# Reading an antibody interface with a GrpB family protein

A tryptophan flanked by two aspartates marks this site on a GrpB family protein, setting a broad aromatic ring among negative charges. The binder is an antibody Fv.

Target sequence: MRPIRLVDYDPAWPALFQSRSAAIATLLGHPADIHHIGSTSVPGLCAKPKLDIDAVLSSNEARINATEHLKKDGYVFHGDPYGADRWAFTKDEAPYGTRLYLCLSDNPAHRDRVLFRDYLCAHPEMAENYATLKRRLAEEANGDWDHYTGGKSDFVADILRRAFAALT

Starting design: VH: EVQLVQSGAEVKKPGESLKISCKGSGYKFTGYNIGWVRQMPGKGLEWMGIIDPYYSKIRYSPSFQGQVTISADKSITTAYLQWSSLKASDTAMYYCARIPPGFSAGKSFLWGQGTLVTVSS VL: DIVMTQTPLSSPVTLGQPASISCRSSQSLKNIDDFNVLSWLQQRPGQPPRLLIYEASRRKSGVPDRFSGSGAGTDFTLKISRVEAEDVGVYYCMQLAQAPLTFGGGTKVEIK

Co-folded model of the target and the binder:
């Protein structure tokens, strides 16, 4: 059984992202908009101890080429595991591993991840509610990762509804 | 209770159209993907394609691209598999399956009961 | 696409004796959370498939403990410690690591 490990927010995460973003930008070999996403991108929010990063490329040819560059630098390629045209890579690094996703402009899954991040950054009480939910699910799951991942879905949908409503 | 209920068996002639359904109940429909699986008589299982009903994103297996249409109507929690012109070689059992988010642990994977499609002249 | 190669194609077995089924993938089935996302399915005659094993080695609730899964990376095994008459059917491995999802070719278990 593999327990779900959450750590408290680490104030070093923004600087770690900046360092890794710079290295990724060089590795890709193509211009990209690189975004810190996921729970490590929200101040005060507990997270799994891995940085989530989206890199937005301008063409599928650039994405395919960048995939080969990343693999040469120790990134493990996982394809498109969600079927959302976000191609996943992992690299084990100290002190925290990297989960990197390549996608193209106008990707709805990328858009939603940015909206989710931005809304929680602007609403710290909702970020605390999310932290409380995640800790409860991690305890209840007792290593059942489908329970943990599935149990967050209503909260995520609610935040996205709120984020879209705030734009109008 | 969590269920996938498929439409009933079909007997068709070559050249006819067909749309079969898979209705999900007892869970949040947009929280999972729906896949379609073909099983030809006496043969193994083949993924045909998958739909993400949240983003309306469809991915076909290469051998089925252009051969069928996968769709969903989230207002009635139903996924569909559709042919514009059936062939005798489309005779098979067709299953829908609920696929856990992110293709993760797989514990929540669930099969429909199947729809037999017979195409003969 | 990840190719799943399953052996043997047929496994005739004496009641009460073990059966062992192998599944090999063309690339690692470790996902972004470091799980081996390989499932084993059982299809009894005339029935839809059902999930036996997920995460390579975890039994679905209600599956007898004579079924066990093992392996990691690209090589996986399903074992039935003592085959019973109800175990007759076709067994498939299935990868959930990345799209498109793919199946092994199947292994027919039958009583000889």
């Amino acid at each position: 059984m593999r327990p779900i490990r959450l750590v408290d927010y680490d104030p070093a995460w923004p600087a770690l992202f900046q360092s890794r973003s710079a290295a990724i930008a060089t590795l890709l070999g193509h211009p990209a908009d690189i975004h810190h996403i996921g729970s490590t991108s929200v101040p005060g929010l507990c997270a799994k101890p891995k940085l989530d990063i989206d890199a937005v490329l301008s063409s599928n040819e650039a994405r395919i080429n960048a995939t080969e560059h990343l693999k040469k630098d120790g990134y493990v390629f996982h394809g498109d595991p969600y079927g959302a045209d976000r191609w996943a890579f992992t690299k084990d690094e100290a002190p925290y591993g990297t989960r990197l996703y390549l996608c193209l402009s106008d990707n709805p899954a990328h858009r939603d991840r940015v909206l989710f991040r931005d809304y929680l950054c602007a609403h710290p009480e909702m970020a605390e509610n999310y932290a409380t939910l995640k800790r409860r699910l991690a305890e209840e799951a007792n290593g059942d990762w489908d329970h943990y991942t599935g149990g967050k879905s209503d909260f995520v949908a609610d935040i996205l509804r709120r984020a879209f409503a705030a734009l109008t | 209770e969590v269920q996938l209920v498929q439409s009933g068996a079909e007997v068709k002639k070559p050249g006819e159209s067909l749309k079969i359904s898979c209705k999900g109940s007892g869970y949040k429909f947009t929280g999972y993907n729906i896949g379609w699986v073909r099983q030809m008589p006496g043969k193994g299982l083949e993924w045909m394609g998958i739909i993400d009903p949240y983003y309306s994103k469809i991915r076909y297996s290469p051998s089925f691209q252009g051969q069928v249409t996968i769709s969903a109507d989230k207002s009635i929690t139903t996924a569909y598999l559709q042919w514009s012109s059936l062939k005798a070689s489309d005779t098979a059992m067709y299953y829908c399956a609920r696929i856990p988010p992110g293709f993760s642990a797989g514990k929540s994977f669930l099969w429909g009961q199947g729809t037999l499609v017979t195409v003969s002249s | 696409d990840i190719v799943m190669t399953q052996t043997p194609l047929s496994s005739p077995v004496t009641l009460g004796q073990p059966a062992s089924i192998s599944c090999r993938s063309s690339q690692s089935l470790k996902n972004i959370d470091d799980f081996n996302v390989l499932s084993w399915l059982q299809q009894r005659p005339g029935q839809p498939p059902r999930l036996l094993i997920y995460e390579a080695s975890r039994r679905k609730s209600g599956v007898p403990d004579r079924f066990s899964g093992s392996g990691a990376g690209t090589d996986f095994t399903l074992k039935i410690s003592r085959v019973e008459a109800e175990d007759v059917g076709v067994y498939y491995c299935m990868q959930l690591a990345q799209a498109p999802l793919t199946f092994g070719g199947g292994t027919k278990v039958e009583i000889k």

Every structure and change in binding here is a computational prediction, not an experimental observation. Numbering runs sequentially along each chain rather than by an antibody scheme. Binder residues are marked heavy or light, and all others belong to the target. Each variant is compared with the working design, the best so far.

## Heavy K57Y and light D34Y

Heavy Lys57 forms a salt bridge with Asp85, and the backbone of light Asp34 hydrogen-bonds to Arg2. What happens if both become tyrosine?

Result: Computed binding goes down sharply. Heavy Tyr57 rests against Gly83, and light Tyr34 bonds to Asp92. Losing the salt bridge is a plausible cost, though either swap could contribute.

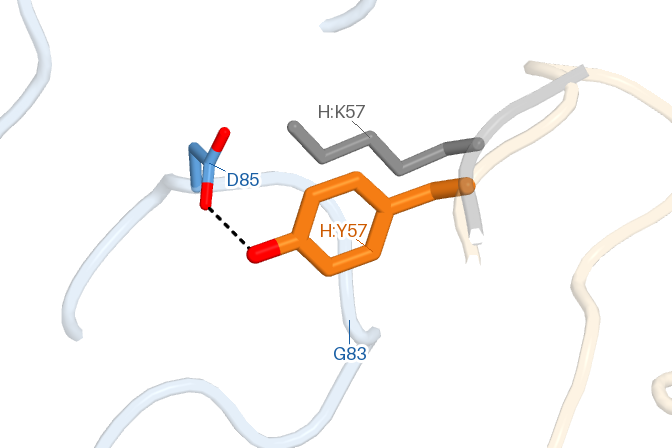
Heavy K57Y near Gly83 and Asp85, with the old side chain gray, the new one orange and target residues blue. Here and below, any dashes link polar atoms that lie close in one sampled model; the text counts only contacts that most of the models share.

## Light K30Q and F35Y

Light Lys30 bonds to His78 through its backbone, while light Phe35 lies against Arg2 and Trp145. How do glutamine and tyrosine compare?

Result: The ranking is essentially unchanged, and the starting design stays. Light Gln30 keeps the backbone bond and light Tyr35 still meets Trp145, which may be why little changes.

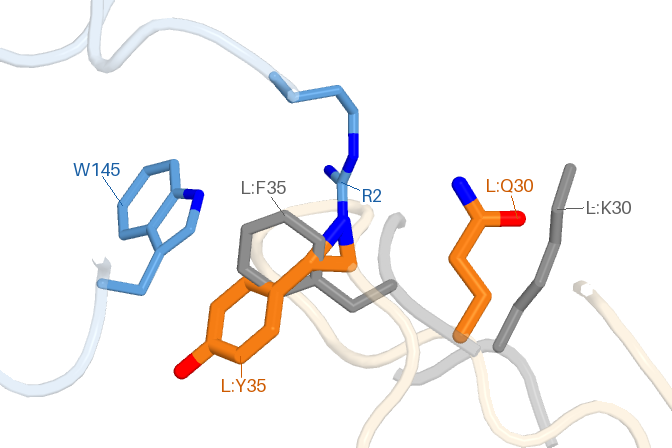
Light F35Y and K30Q, shown with Arg2 and Trp145.

## Light D33F and D34Q

Light Asp33 pairs with Lys48 and Arg99 and touches Trp145, while light Asp34 makes its backbone bond to Arg2. What follows from making both neutral?

Result: The variant ranks far worse, and the binder shifts position. Light Phe33 now meets Asp112, Arg113, Val156 and Leu160, and light Gln34 bonds to Tyr82. The two lost salt bridges probably help anchor the original arrangement.

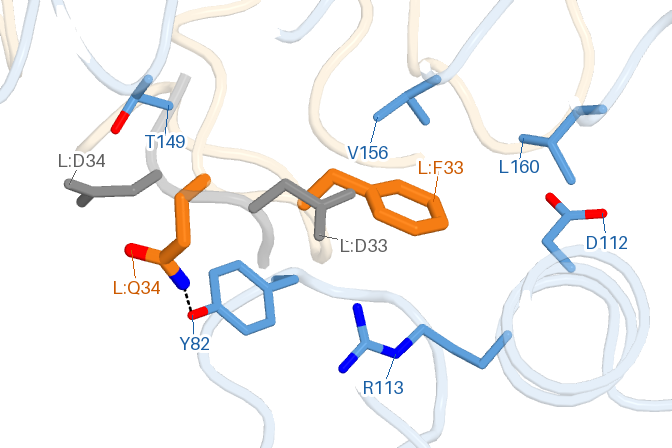
Light D33F and D34Q near Tyr82, Asp112, Arg113 and Leu160, with the old binder overlaid on the new pose.

## Heavy Y55K and R59Y

Heavy Tyr55 covers Pro108 and Ala109 and hydrogen-bonds to Asp112. Heavy Arg59 pairs with Asp80 and touches Gly83. Can ring and charge trade places?

Result: This is a poorer predicted binder. Heavy Lys55 finds no lasting contact, while heavy Tyr59 bonds to the backbone of Tyr82 and Gly83. Those bonds apparently do not repay the lost packing and salt bridge.

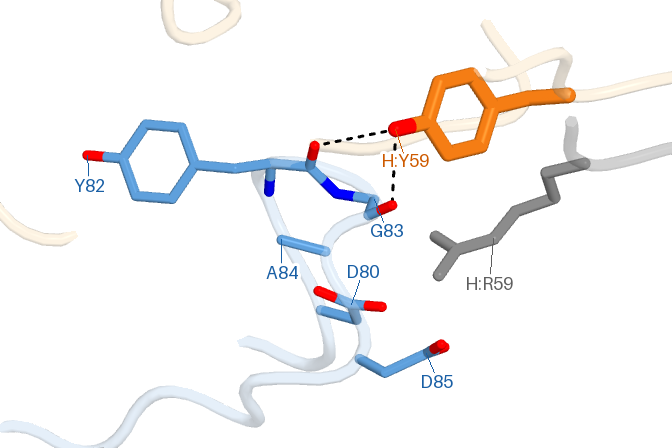
Heavy R59Y beside Asp80, Tyr82 and Gly83.

## Heavy G31D and light I32V

Heavy Gly31 has no stable contact, and light Ile32 sits against His78, Tyr82 and Thr90. What comes of adding an acid to one and trimming the other?

Result: Computed binding goes up, and both swaps enter the working design. Heavy Asp31 hydrogen-bonds to Ser153, while light Val32 retains His78 and Thr90. The new bond, the smaller side chain or both may help.

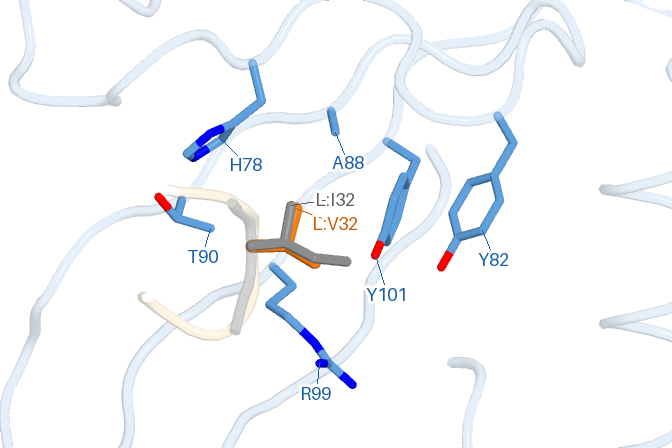
Light I32V among His78, Tyr82 and Thr90.

## Heavy Y55H and light A99N

Heavy Tyr55 still meets Pro108, Ala109 and Asp112, and light Ala99 shares a backbone-to-backbone bond with Asp80. How do histidine and asparagine fare?

Result: The variant ranks worse. Light Asn99 bonds to the Asp80 backbone, but heavy His55 only grazes Pro108. Histidine may be too short to combine tyrosine's packing with its reach to Asp112.

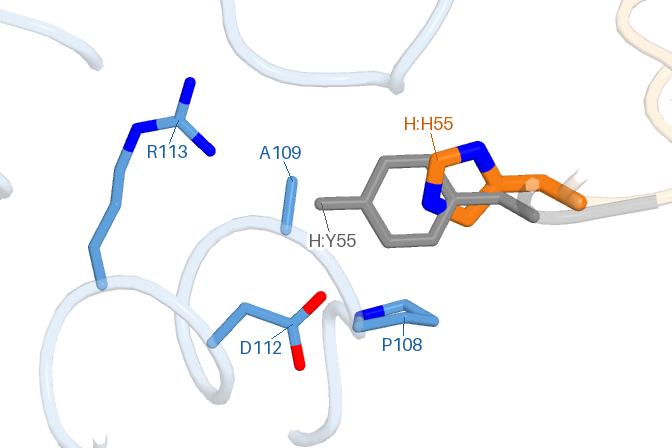
Heavy Y55H beside Pro108, Ala109 and Asp112.

## Heavy Y55K and G102D

Heavy Tyr55 holds those same three partners, while heavy Gly102 just brushes Tyr82. What if both positions take a charge?

Result: Computed binding goes down steeply. Heavy Asp102 bonds to Thr149, but heavy Lys55 again lacks a partner, and heavy Arg59 loses its bridge to Asp80. Three setbacks without heavy Tyr55 suggest that its ring and hydroxyl matter, though none tests it alone.

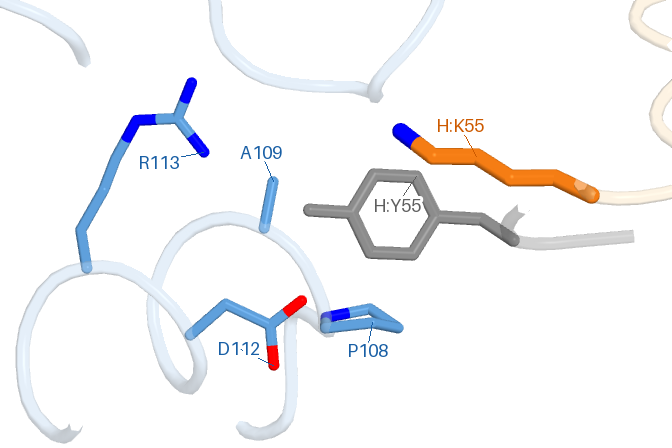
Heavy Y55K with Pro108, Ala109 and Asp112.

## Heavy S104M and A105H

Heavy Ser104 lightly touches Asp146, to which heavy Ala105 makes a backbone bond. What do larger side chains do here?

Result: This is a better predicted binder, and both swaps carry forward. Heavy Met104 lies along Asp146, Thr149 and Gly150, while heavy His105 meets Trp145 and keeps the backbone bond. Covering more of this helix probably accounts for the gain.

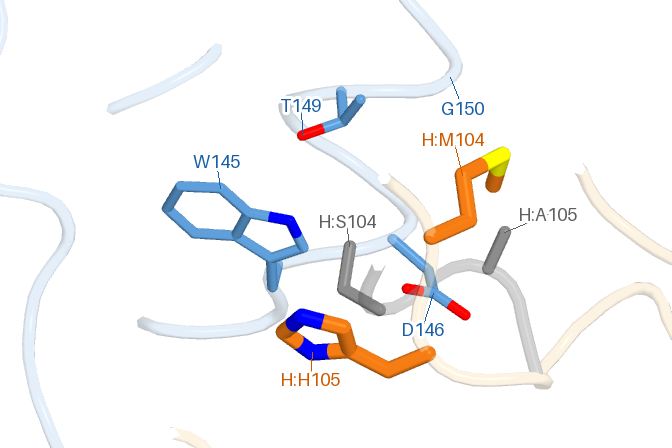
Heavy S104M and A105H near Trp145, Asp146, Thr149 and Gly150, with the old binder overlaid on the new pose.

## Heavy F103L and M104S

Heavy Phe103 contacts Tyr82 and Thr149 and makes a backbone bond to Trp145. Heavy Met104 covers Asp146, Thr149 and Gly150. What if both shrink?

Result: The variant ranks worse. Heavy Leu103 retains only Tyr82, and heavy Ser104 hardly reaches Asp146. Reduced packing against the helix is the likely cost.

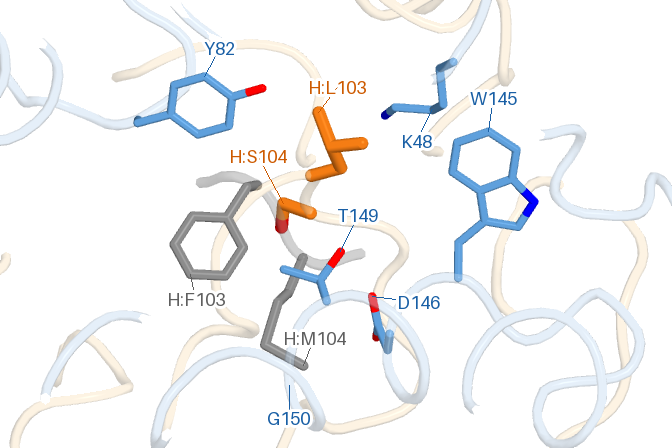
Heavy F103L and M104S with Tyr82, Trp145, Asp146 and Thr149.

## Heavy K57L and light V37A

Heavy Lys57 pairs with Asp85 and now bonds to the Gly83 backbone, whereas light Val37 has no regular target partner. How do leucine and alanine serve?

Result: This is a much poorer predicted binder. Heavy Leu57 touches only Ala84, light Ala37 makes no lasting contact, and two heavy-chain backbone bonds to Asp146 disappear. Both neutral replacements of heavy Lys57 accompany large drops, suggesting that its charge matters.

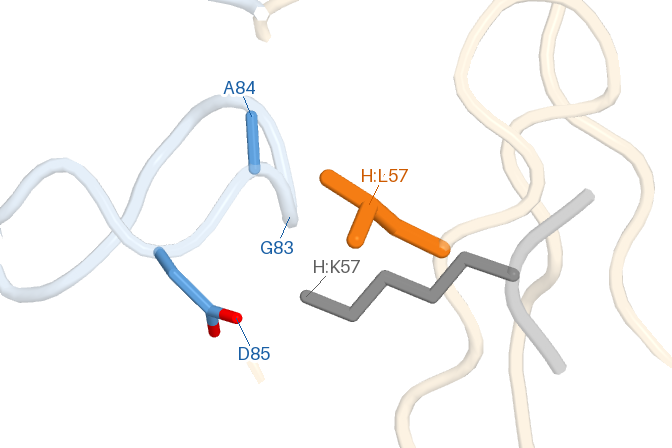
Heavy K57L beside Gly83, Ala84 and Asp85.

## Heavy H105I and light D34Q

Heavy His105 rests on Trp145 and bonds to Asp146 through its backbone, as light Asp34 does to Arg2. What changes with isoleucine and glutamine?

Result: Computed binding goes down. Light Gln34 keeps its bond, but heavy Ile105 only skims Trp145 and Asp146. A flat ring may suit the tryptophan better than a branched chain, although the lost light-chain charge could also count.

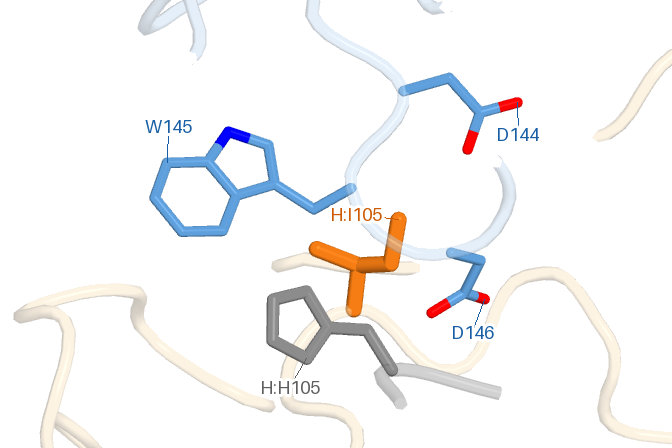
Heavy H105I near Asp144, Trp145 and Asp146.

## Heavy Y54P and G102I

Heavy Tyr54 grazes Asp112 and Leu160, and heavy Gly102 grazes Pro81 and Tyr82. What do proline and isoleucine bring?

Result: The variant ranks far worse. Heavy Ile102 presses against Tyr82, but heavy Pro54 has no stable contact, and neighboring heavy Tyr55 loses all three partners. Adding proline or removing glycine restricts the backbone, so a change in loop shape is plausible.

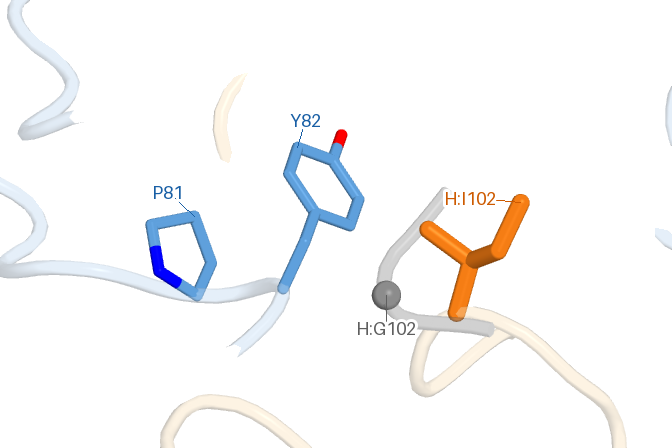
Heavy G102I beside Pro81 and Tyr82.

## Light V32L and D33Y

Light Val32 touches His78, Thr90 and Arg99, with a backbone bond to Lys50. Light Asp33 bridges Lys48 and Arg99. How does the loop take extra bulk?

Result: Computed binding goes down a long way. Light Leu32 meets His78, Pro81 and Tyr101. Light Tyr33 bonds to Tyr82 and keeps contact with Arg2 and Trp145, but both salt bridges vanish, again pointing to a need for the acid.

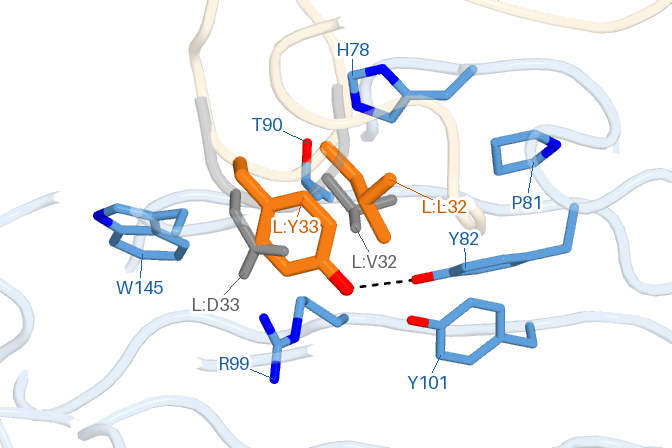
Light V32L and D33Y among His78, Tyr82, Arg99 and Trp145.

## Light V32I and R58Y

Light Val32 holds the contacts just described. Light Arg58 touches Met1 and Asp144 and bonds to the Gly143 backbone. What if isoleucine returns and the arginine becomes tyrosine?

Result: This is a poorer predicted binder. Light Ile32 keeps only His78 and Thr90, and light Tyr58 engages only Met1. A preference for valine would fit the earlier gain with light I32V, but neither variant isolates it.

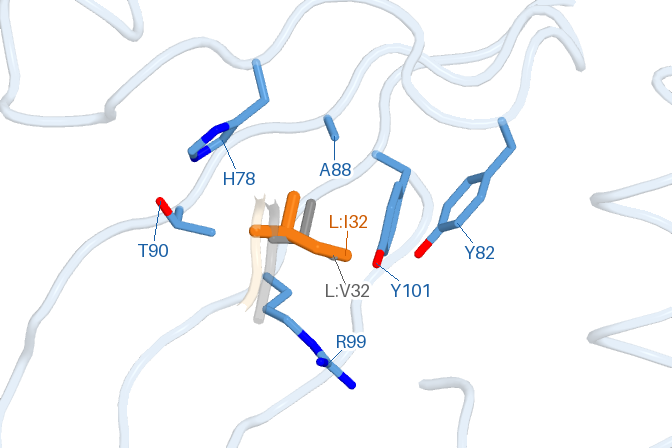
Light V32I with His78, Thr90 and Arg99.

## Heavy F103L and light R58S

Heavy Phe103 engages Tyr82, Trp145 and Thr149, and light Arg58 reaches Met1, Gly143 and Asp144. Where do two smaller side chains leave the ranking?

Result: It stays about level, and neither swap is kept. Heavy Leu103 retains Tyr82, and light Ser58 scarcely reaches Met1. These losses do not explain a tie, though gains elsewhere may compensate. Since heavy F103L is tolerated here, heavy M104S becomes the likelier cause of their earlier joint decline.

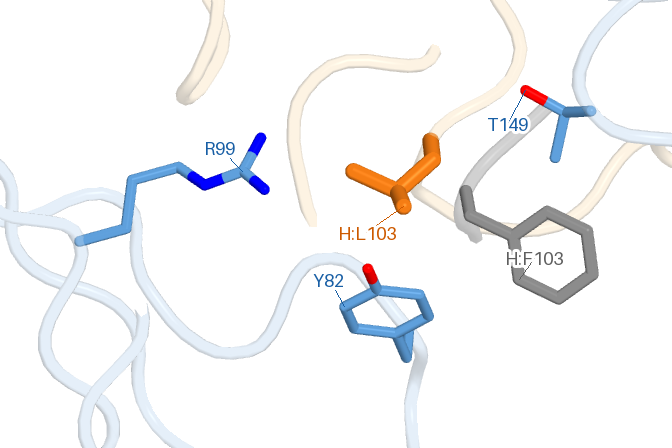
Heavy F103L near Tyr82, Arg99 and Thr149.

## The final design

The best design carries heavy G31D, S104M and A105H with light I32V. It ranks far better than the start, and its interface is predicted with confidence.

Final sequence: VH: EVQLVQSGAEVKKPGESLKISCKGSGYKFTDYNIGWVRQMPGKGLEWMGIIDPYYSKIRYSPSFQGQVTISADKSITTAYLQWSSLKASDTAMYYCARIPPGFMHGKSFLWGQGTLVTVSS VL: DIVMTQTPLSSPVTLGQPASISCRSSQSLKNVDDFNVLSWLQQRPGQPPRLLIYEASRRKSGVPDRFSGSGAGTDFTLKISRVEAEDVGVYYCMQLAQAPLTFGGGTKVEIK

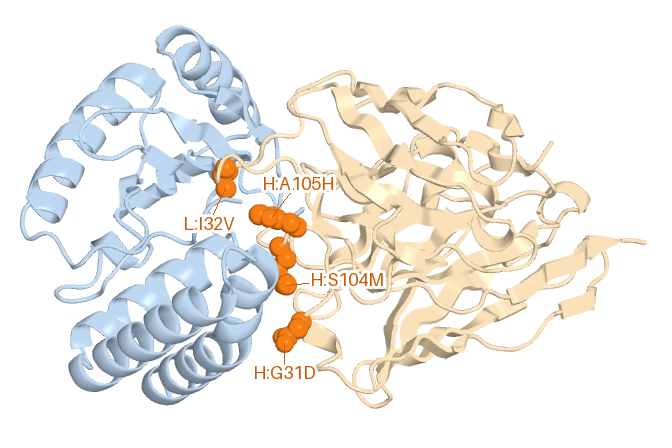
The final complex, with the target pale blue, the binder pale orange and side chains that differ from the start as orange spheres.

## What does this target want from a binder?

The predictions favor matched charges: an aspartate at light 33 for Lys48 and Arg99, and a lysine at heavy 57 for Asp85. They also favor tyrosine at heavy 55, spanning Pro108, Ala109 and Asp112, and methionine and histidine at heavy 104 and 105, covering the Trp145 helix. A compact valine at light 32 does well together with aspartate at heavy 31, although that acid ends up near the like charge of Asp154.

Because swaps come in pairs, these individual roles remain inferences. Predicted binding is best preserved by avoiding neutral replacements at the two charged anchors, loss of heavy Tyr55, and the combination of proline at heavy 54 with bulk at heavy 102.